# Fitting a minibinder to an Acinetobacter isomerase

A tyrosine stands at the end of a helix in Acinetobacter 5-carboxymethyl-2-hydroxymuconate isomerase, with acidic residues just before it and a loop containing back-to-back prolines just after. This patch is the target of a 94-residue minibinder, which meets it with two helices. Every structure and every shift in binding described here comes from computation, not from experiment.

Target sequence: MPHIHLEYSDQLQALEMKPLLSRINRTLVENGLFGNASDIKSRAICQQDYVIGLDESAQAYVHAKISILKGRSTALKQEISRTVLEVLQDYLPPQNELTLQLCVEILEMDPDIYSKAIIHP

Starting binder: LRLLIATLQRQIRQLQREKAAAQETVRQRQRENAAGAERREARSGGGPLSRPDRREARRDEAELQRVQQHWQDVSQRLRARQTMLRRAEAALAA

In the starting model, binder helix 1 lies against the target loop around P94 and N96, while helix 2 covers target E86, D90, Y91 and the prolines. Each variant is made from, and compared with, the best design so far, called the parent sequence.

Variant 1. Binder R87, late in helix 2, only grazes target N31. What does R87S do? Prediction: It ranks lower, and the parent sequence stays. The model cannot place this variant on the target with confidence, and such a marginal contact does not explain the loss.

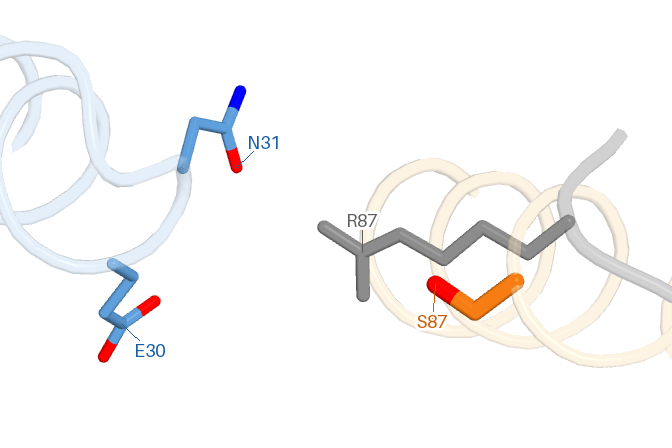
R87S near target E30 and N31, with the old side chain in gray, the new one in orange and target residues in blue. These views use one predicted model apiece and draw its polar contacts as dashes; the description keeps to bonds found in a majority of the models.

Variant 2. Binder R79, on helix 2, forms salt bridges with target E86 and D90, while binder R87 sits at the fringe by target N31. How does R79K+R87Q fare? Prediction: The pair is predicted to weaken binding and is dropped. No reliable complex emerges. Lysine keeps the charge but lacks arginine's broad guanidinium group, which may matter for spanning two acids, though either mutation could be responsible.

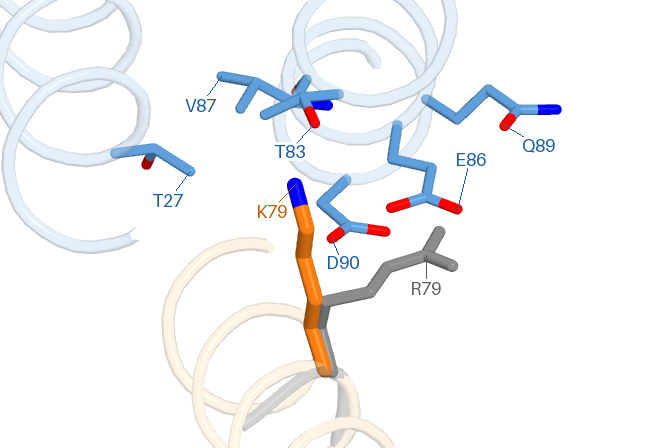
R79K, laid onto the parent pose, near target E86, V87, Q89 and D90.

Variant 3. What happens with Q76R, at a helix 2 glutamine that brushes target R23? Prediction: Predicted affinity falls, so Q76 stays. The binding mode is uncertain, but repulsion between the new arginine and the target's is a plausible cause.

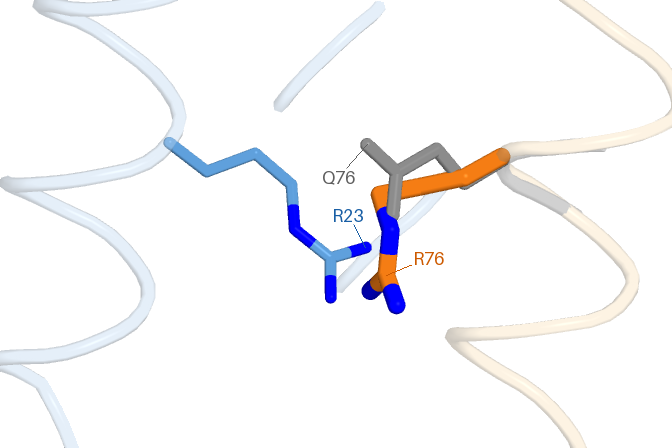
Q76R, overlaid on the parent pose, beside target R23.

Variant 4. Binder R27, on helix 1, rests against target N96 and hydrogen-bonds to it through the backbone, while binder R79 pairs with target E86 and D90. What comes of R27K+R79I? Prediction: This variant is predicted to bind worse and is set aside. It has no dependable pose. Isoleucine cannot form salt bridges, which makes it a likely suspect, but the two mutations are not separated.

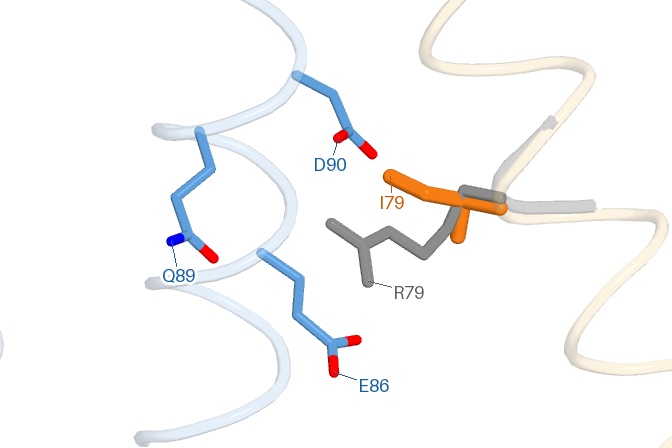
R79I, placed on the parent pose, with target E86, Q89 and D90.

Variant 5. What about R27L, replacing the binder arginine that lies against target N96? Prediction: Predicted affinity rises sharply, and this becomes the parent sequence. The leucine nestles against target P94, Q95 and N96. Binder R31 also comes to rest on N96, although binder Q30 gives up a hydrogen bond to that residue. A compact, nonpolar side chain probably fits the proline ring and neighboring loop better than a long, charged one.

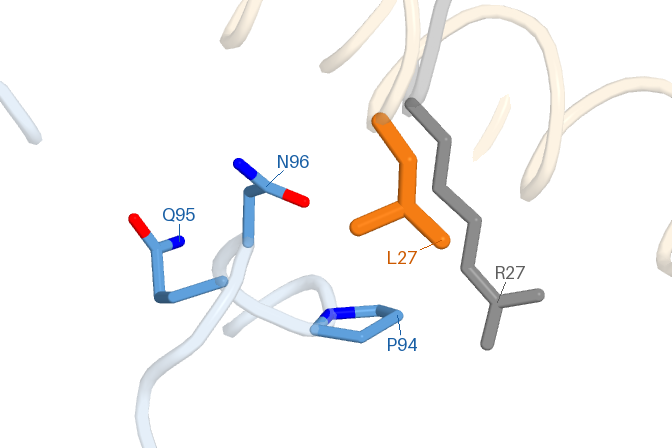
R27L with target P94, Q95 and N96.

Variant 6. Binder Q23, on helix 1, touches target P94, and binder Q76 lies just within reach of target R23 and D90. Where does Q23M+Q76S land? Prediction: It ranks far lower and is discarded. With no trustworthy complex to inspect, the cause is unclear. Serine is short and a poor helix former, but the methionine may contribute too.

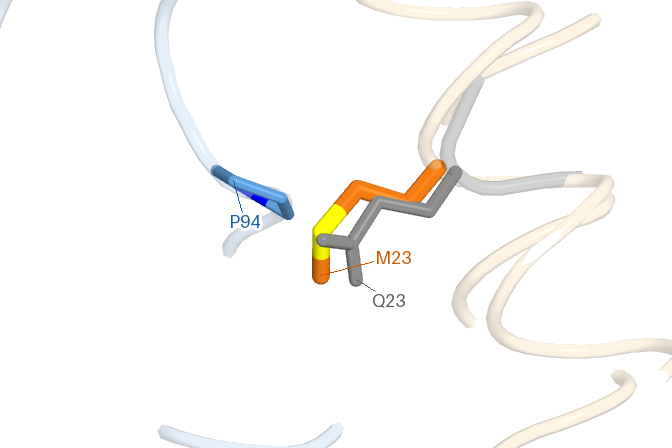
Q23M, superimposed on the parent pose, next to target P94.

Variant 7. How does Q76F change things, given the glutamine's light contact with target R23 and D90? Prediction: It is predicted to strengthen binding, and F76 joins L27 in the parent sequence. The ring lies against target R23, D90 and Y91, while binder L27 and Q30 gain hydrogen bonds to target N96. Phenylalanine likely covers a surface that glutamine leaves open, and both arginine and tyrosine make good neighbors for an aromatic ring.

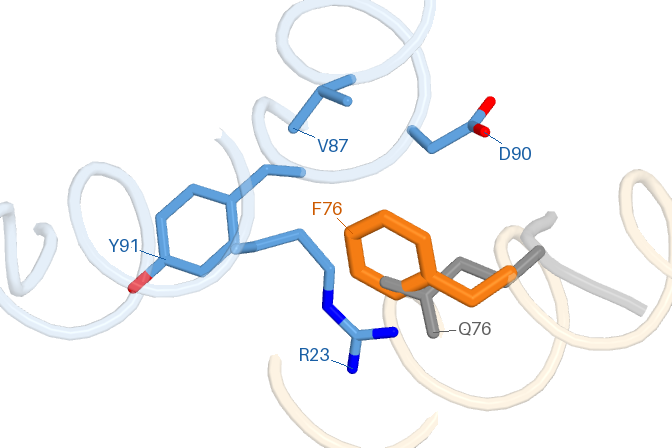
Q76F among target R23, V87, D90 and Y91.

Variant 8. Binder Q69, on helix 2, skims target E16. What is the effect of Q69R? Prediction: It is predicted to be neutral, and the parent sequence is unchanged. The arginine does form a salt bridge with E16. Perhaps the cost of shedding water and restraining a flexible side chain cancels the attraction.

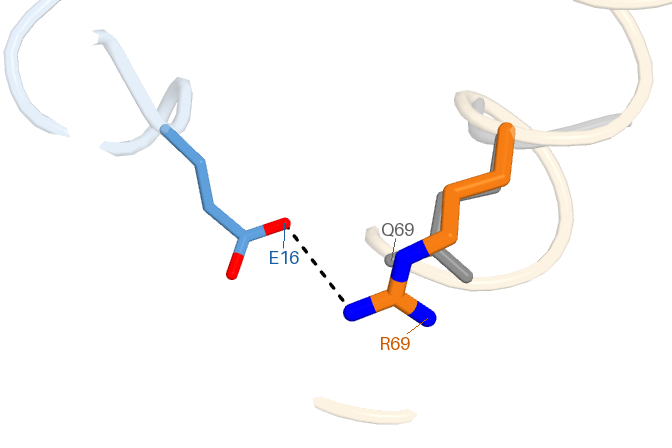
Q69R opposite target E16.

Variant 9. Binder F76 sits against target R23, D90 and Y91. What follows when F76Y adds a hydroxyl? Prediction: Predicted affinity holds about level, and F76 is retained. Tyrosine keeps the contacts with R23 and D90 but not Y91, and binder L27 and Q30 lose hydrogen bonds to target N96. The shared aromatic ring seems to be what counts.

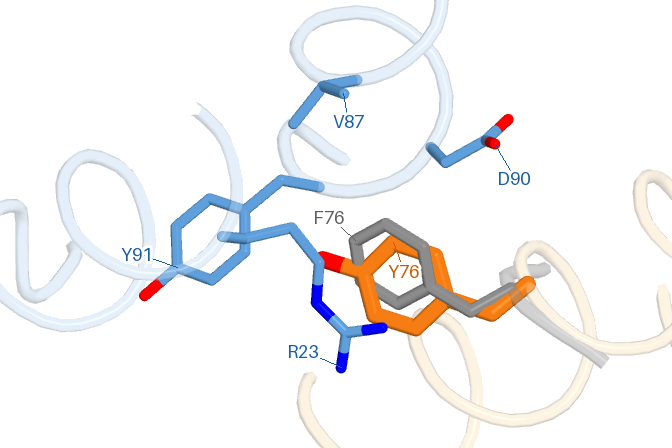
F76Y with target R23, V87, D90 and Y91.

Variant 10. Binder L27 lines the target loop from P94 to N96, and binder W71, on helix 2, spans target D90 through P94. How does L27Q+W71Y compare? Prediction: It is predicted to bind far worse and is not kept. The glutamine hydrogen-bonds to N96 but leaves P94 and Q95, the tyrosine covers only P93 and P94, and binder R31 no longer rests on N96. Reduced nonpolar packing is a likely cause, though each mutation's share is unknown.

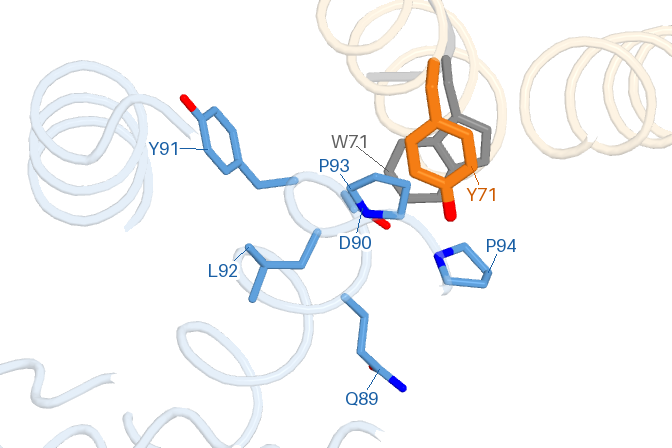
W71Y along the target stretch from Q89 to P94.

Variant 11. What does Q23I do to the binder position that touches target P94? Prediction: It ranks about the same, so Q23 stays. Isoleucine also meets P94, and binder F76 picks up a contact with target V87. The proline is apparently served about equally by either side chain.

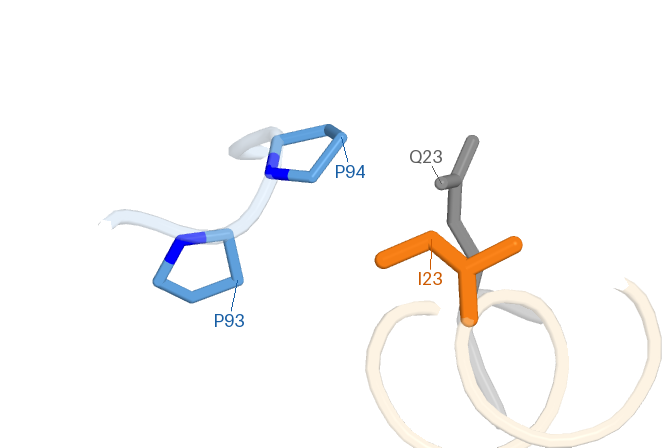
Q23I beside target P93 and P94.

Variant 12. With binder R79 salt-bridged to target E86 and D90, how does R79H fare? Prediction: Predicted affinity falls steeply, and the arginine remains. Histidine still touches both acids and hydrogen-bonds to E86, but the salt bridges are gone. Being shorter and mostly uncharged, it probably complements this acidic patch poorly, and a new hydrogen bond from binder Q65 to target E16 does not compensate.

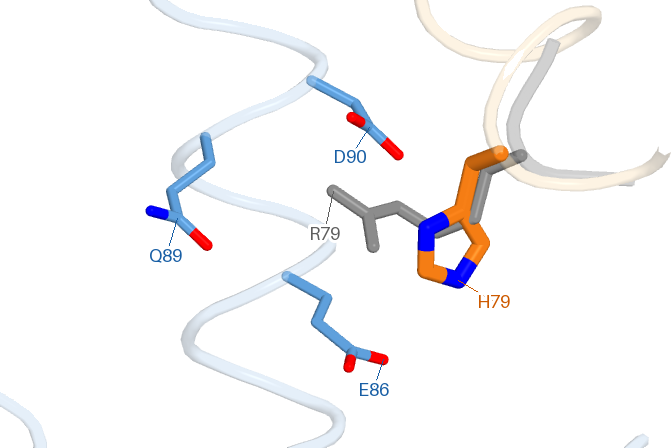
R79H facing target E86, Q89 and D90.

Variant 13. Binder Q72, on helix 2, leans on target Y91 and hydrogen-bonds to its backbone. What is the result of Q72W? Prediction: The mutation is predicted to be strongly deleterious and is rejected. Tryptophan keeps both interactions, while binder R31 loses a hydrogen bond to target N96. The local contacts do not explain so large a drop, though the bulky ring might disturb how the binder sits.

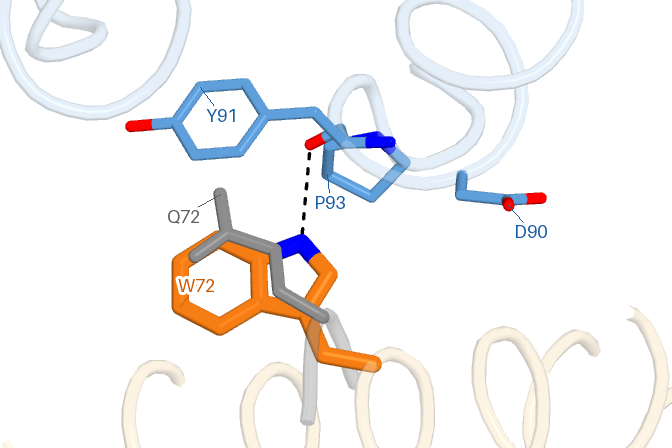
Q72W near target D90, Y91 and P93.

Variant 14. Binder Q30, on helix 1, hydrogen-bonds to the target backbone at P94 and N96 and to the N96 side chain, and touches target Q95. What about Q30D? Prediction: The variant ranks lower, leaving Q30 in place. Only a hydrogen bond to N96 survives. Aspartate is shorter and has no amide to donate hydrogen bonds, so it presumably cannot engage the loop's backbone as glutamine does.

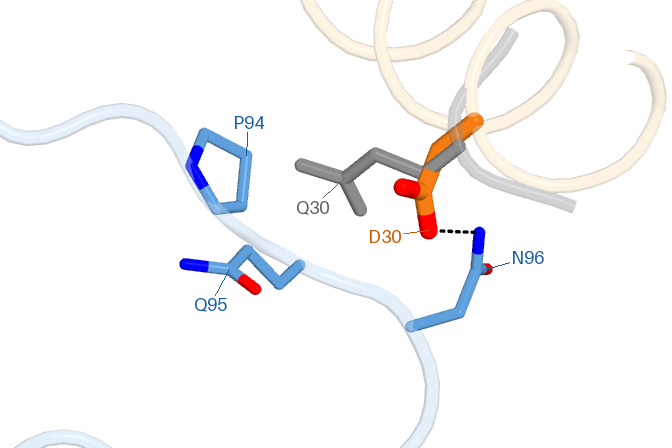
Q30D with target P94, Q95 and N96.

Variant 15. On helix 2, binder E61 and Q69 make only glancing contact with target A14 and E16, respectively. What does E61L+Q69R do? Prediction: The pair is predicted to be beneficial, and both mutations enter the parent sequence. L61 settles against A14, and R69 forms a salt bridge with E16. Binder Q65 and Q68 gain hydrogen bonds to the A14 backbone, although Q68 leaves target P93 and binder Q30 loses a hydrogen bond to target N96. Since Q69R alone is neutral, the gain probably depends on the leucine, alone or together with the arginine, drawing the helix against this second target loop.

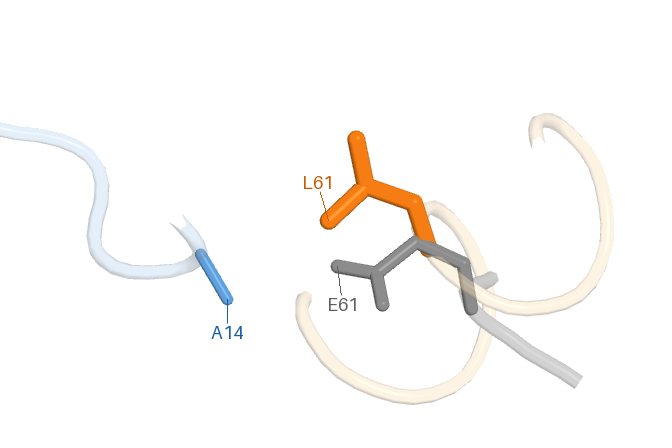
E61L next to target A14.

Variant 16. Binder Q68 now hydrogen-bonds to the backbone of target A14 and touches target L15. How does Q68M compare? Prediction: Predicted binding is essentially unchanged, and Q68 stays. Methionine contacts target L15 and P93, and binder L64 reaches A14, but glutamine's hydrogen bond disappears, as does the one from binder Q30 to the target P94 backbone. Added packing may roughly balance the lost polar contacts.

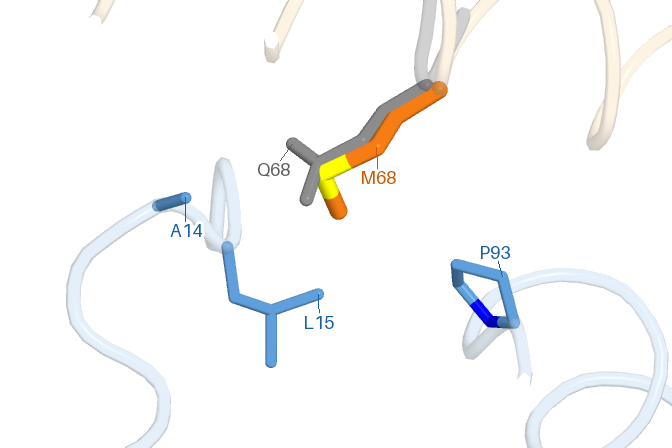
Q68M among target A14, L15 and P93.

Variant 17. What happens when W71K replaces the binder tryptophan lying across target D90, Y91, L92, P93 and P94? Prediction: It is predicted to weaken binding greatly, so W71 is kept. The model finds no convincing arrangement for the complex. A thin, charged chain is presumably a poor substitute for a broad ring on this largely nonpolar surface.

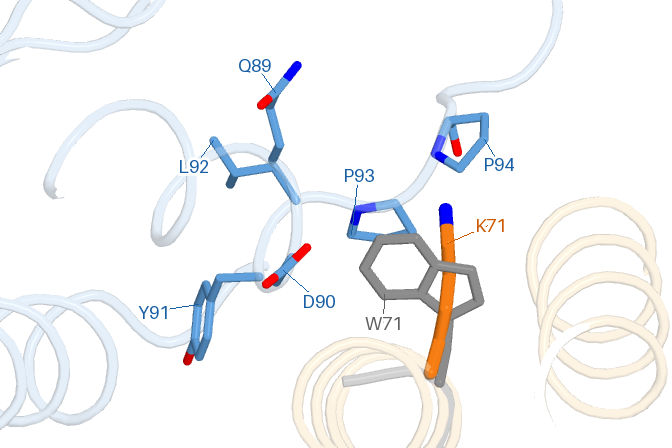
W71K, laid onto the parent pose, with target residues Q89 through P94.

Variant 18. How does Q72R fare, at the binder glutamine that rests on target Y91 and bonds to its backbone? Prediction: Predicted affinity falls, and the parent sequence stands. Arginine preserves those interactions and adds a salt bridge to target E16, but binder Q68 shifts from target A14 and L15 to P93. That rearrangement may cost more than the bridge returns. As with tryptophan here, a larger side chain seems to unsettle contacts elsewhere.

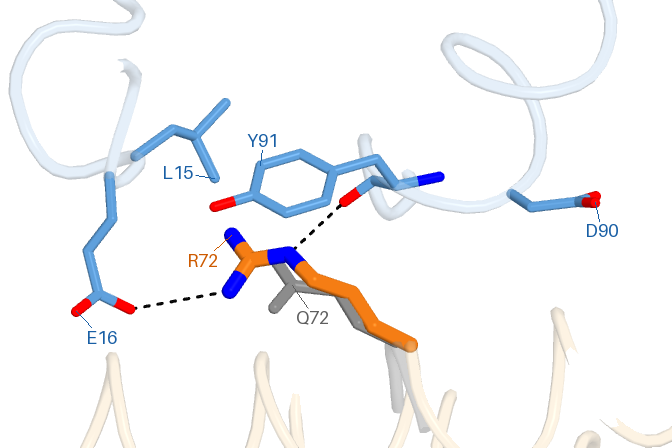
Q72R with target L15, E16, D90 and Y91.

Variant 19. Binder R31, on helix 1, lies against target N96 and hydrogen-bonds to it. What does R31N change? Prediction: The ranking hardly moves, and R31 is retained. Asparagine keeps a hydrogen bond without the packing, which suggests that arginine's length and charge add little here.

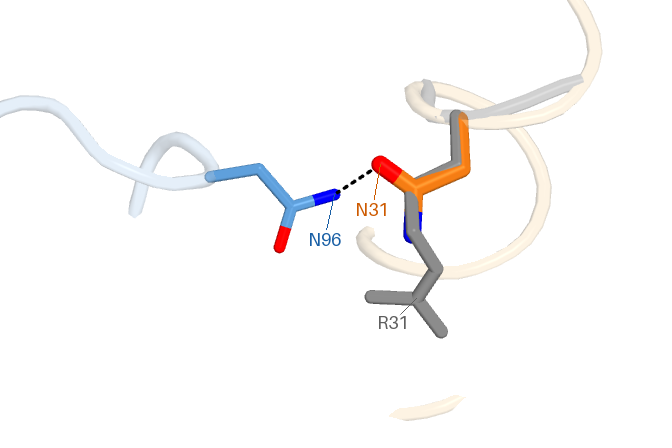
R31N beside target N96.

The best design overall is variant 15, which carries R27L+E61L+Q69R+Q76F. It is predicted to bind far better than the starting binder, and its interface is modelled with confidence.

Final binder: LRLLIATLQRQIRQLQREKAAAQETVLQRQRENAAGAERREARSGGGPLSRPDRREARRDLAELQRVQRHWQDVSFRLRARQTMLRRAEAALAA

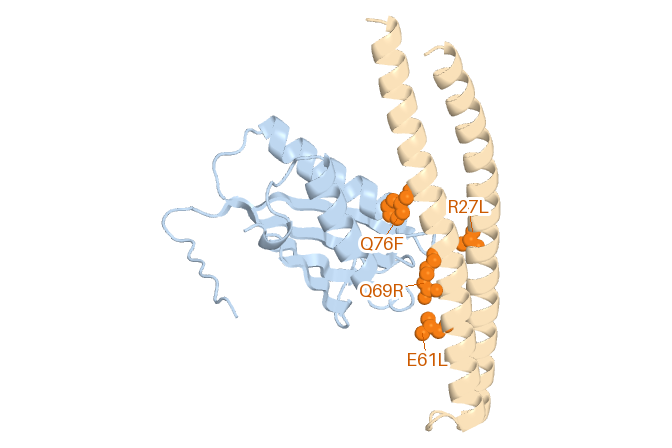
The final complex, with the target in pale blue, the binder in pale orange and side chains that differ from the start as orange spheres.

For this target, the predictions favor a core on binder helix 2: tryptophan at 71 across the target's Y91 and prolines, glutamine at 72 bonded to the Y91 backbone, an aromatic ring at 76 against target R23 and D90, and arginine at 79 bridging target E86 and D90. On helix 1, they favor leucine at 27 to pack against the target's P94 to N96 loop, and glutamine at 30 to bond to its backbone. Leucine at 61, tested together with arginine at 69, extends the interface to target A14 and E16.

Binder positions 23, 31 and 68 allow some freedom, accepting isoleucine, asparagine and methionine, respectively. The predictions argue against lysine at 71, bulkier residues at 72, positive charge at 76, loss of the arginine at 79 and a short acid at 30. They also give little reason to add a salt bridge to target E16 for its own sake, and instead favor close nonpolar packing around the polar contacts already in place.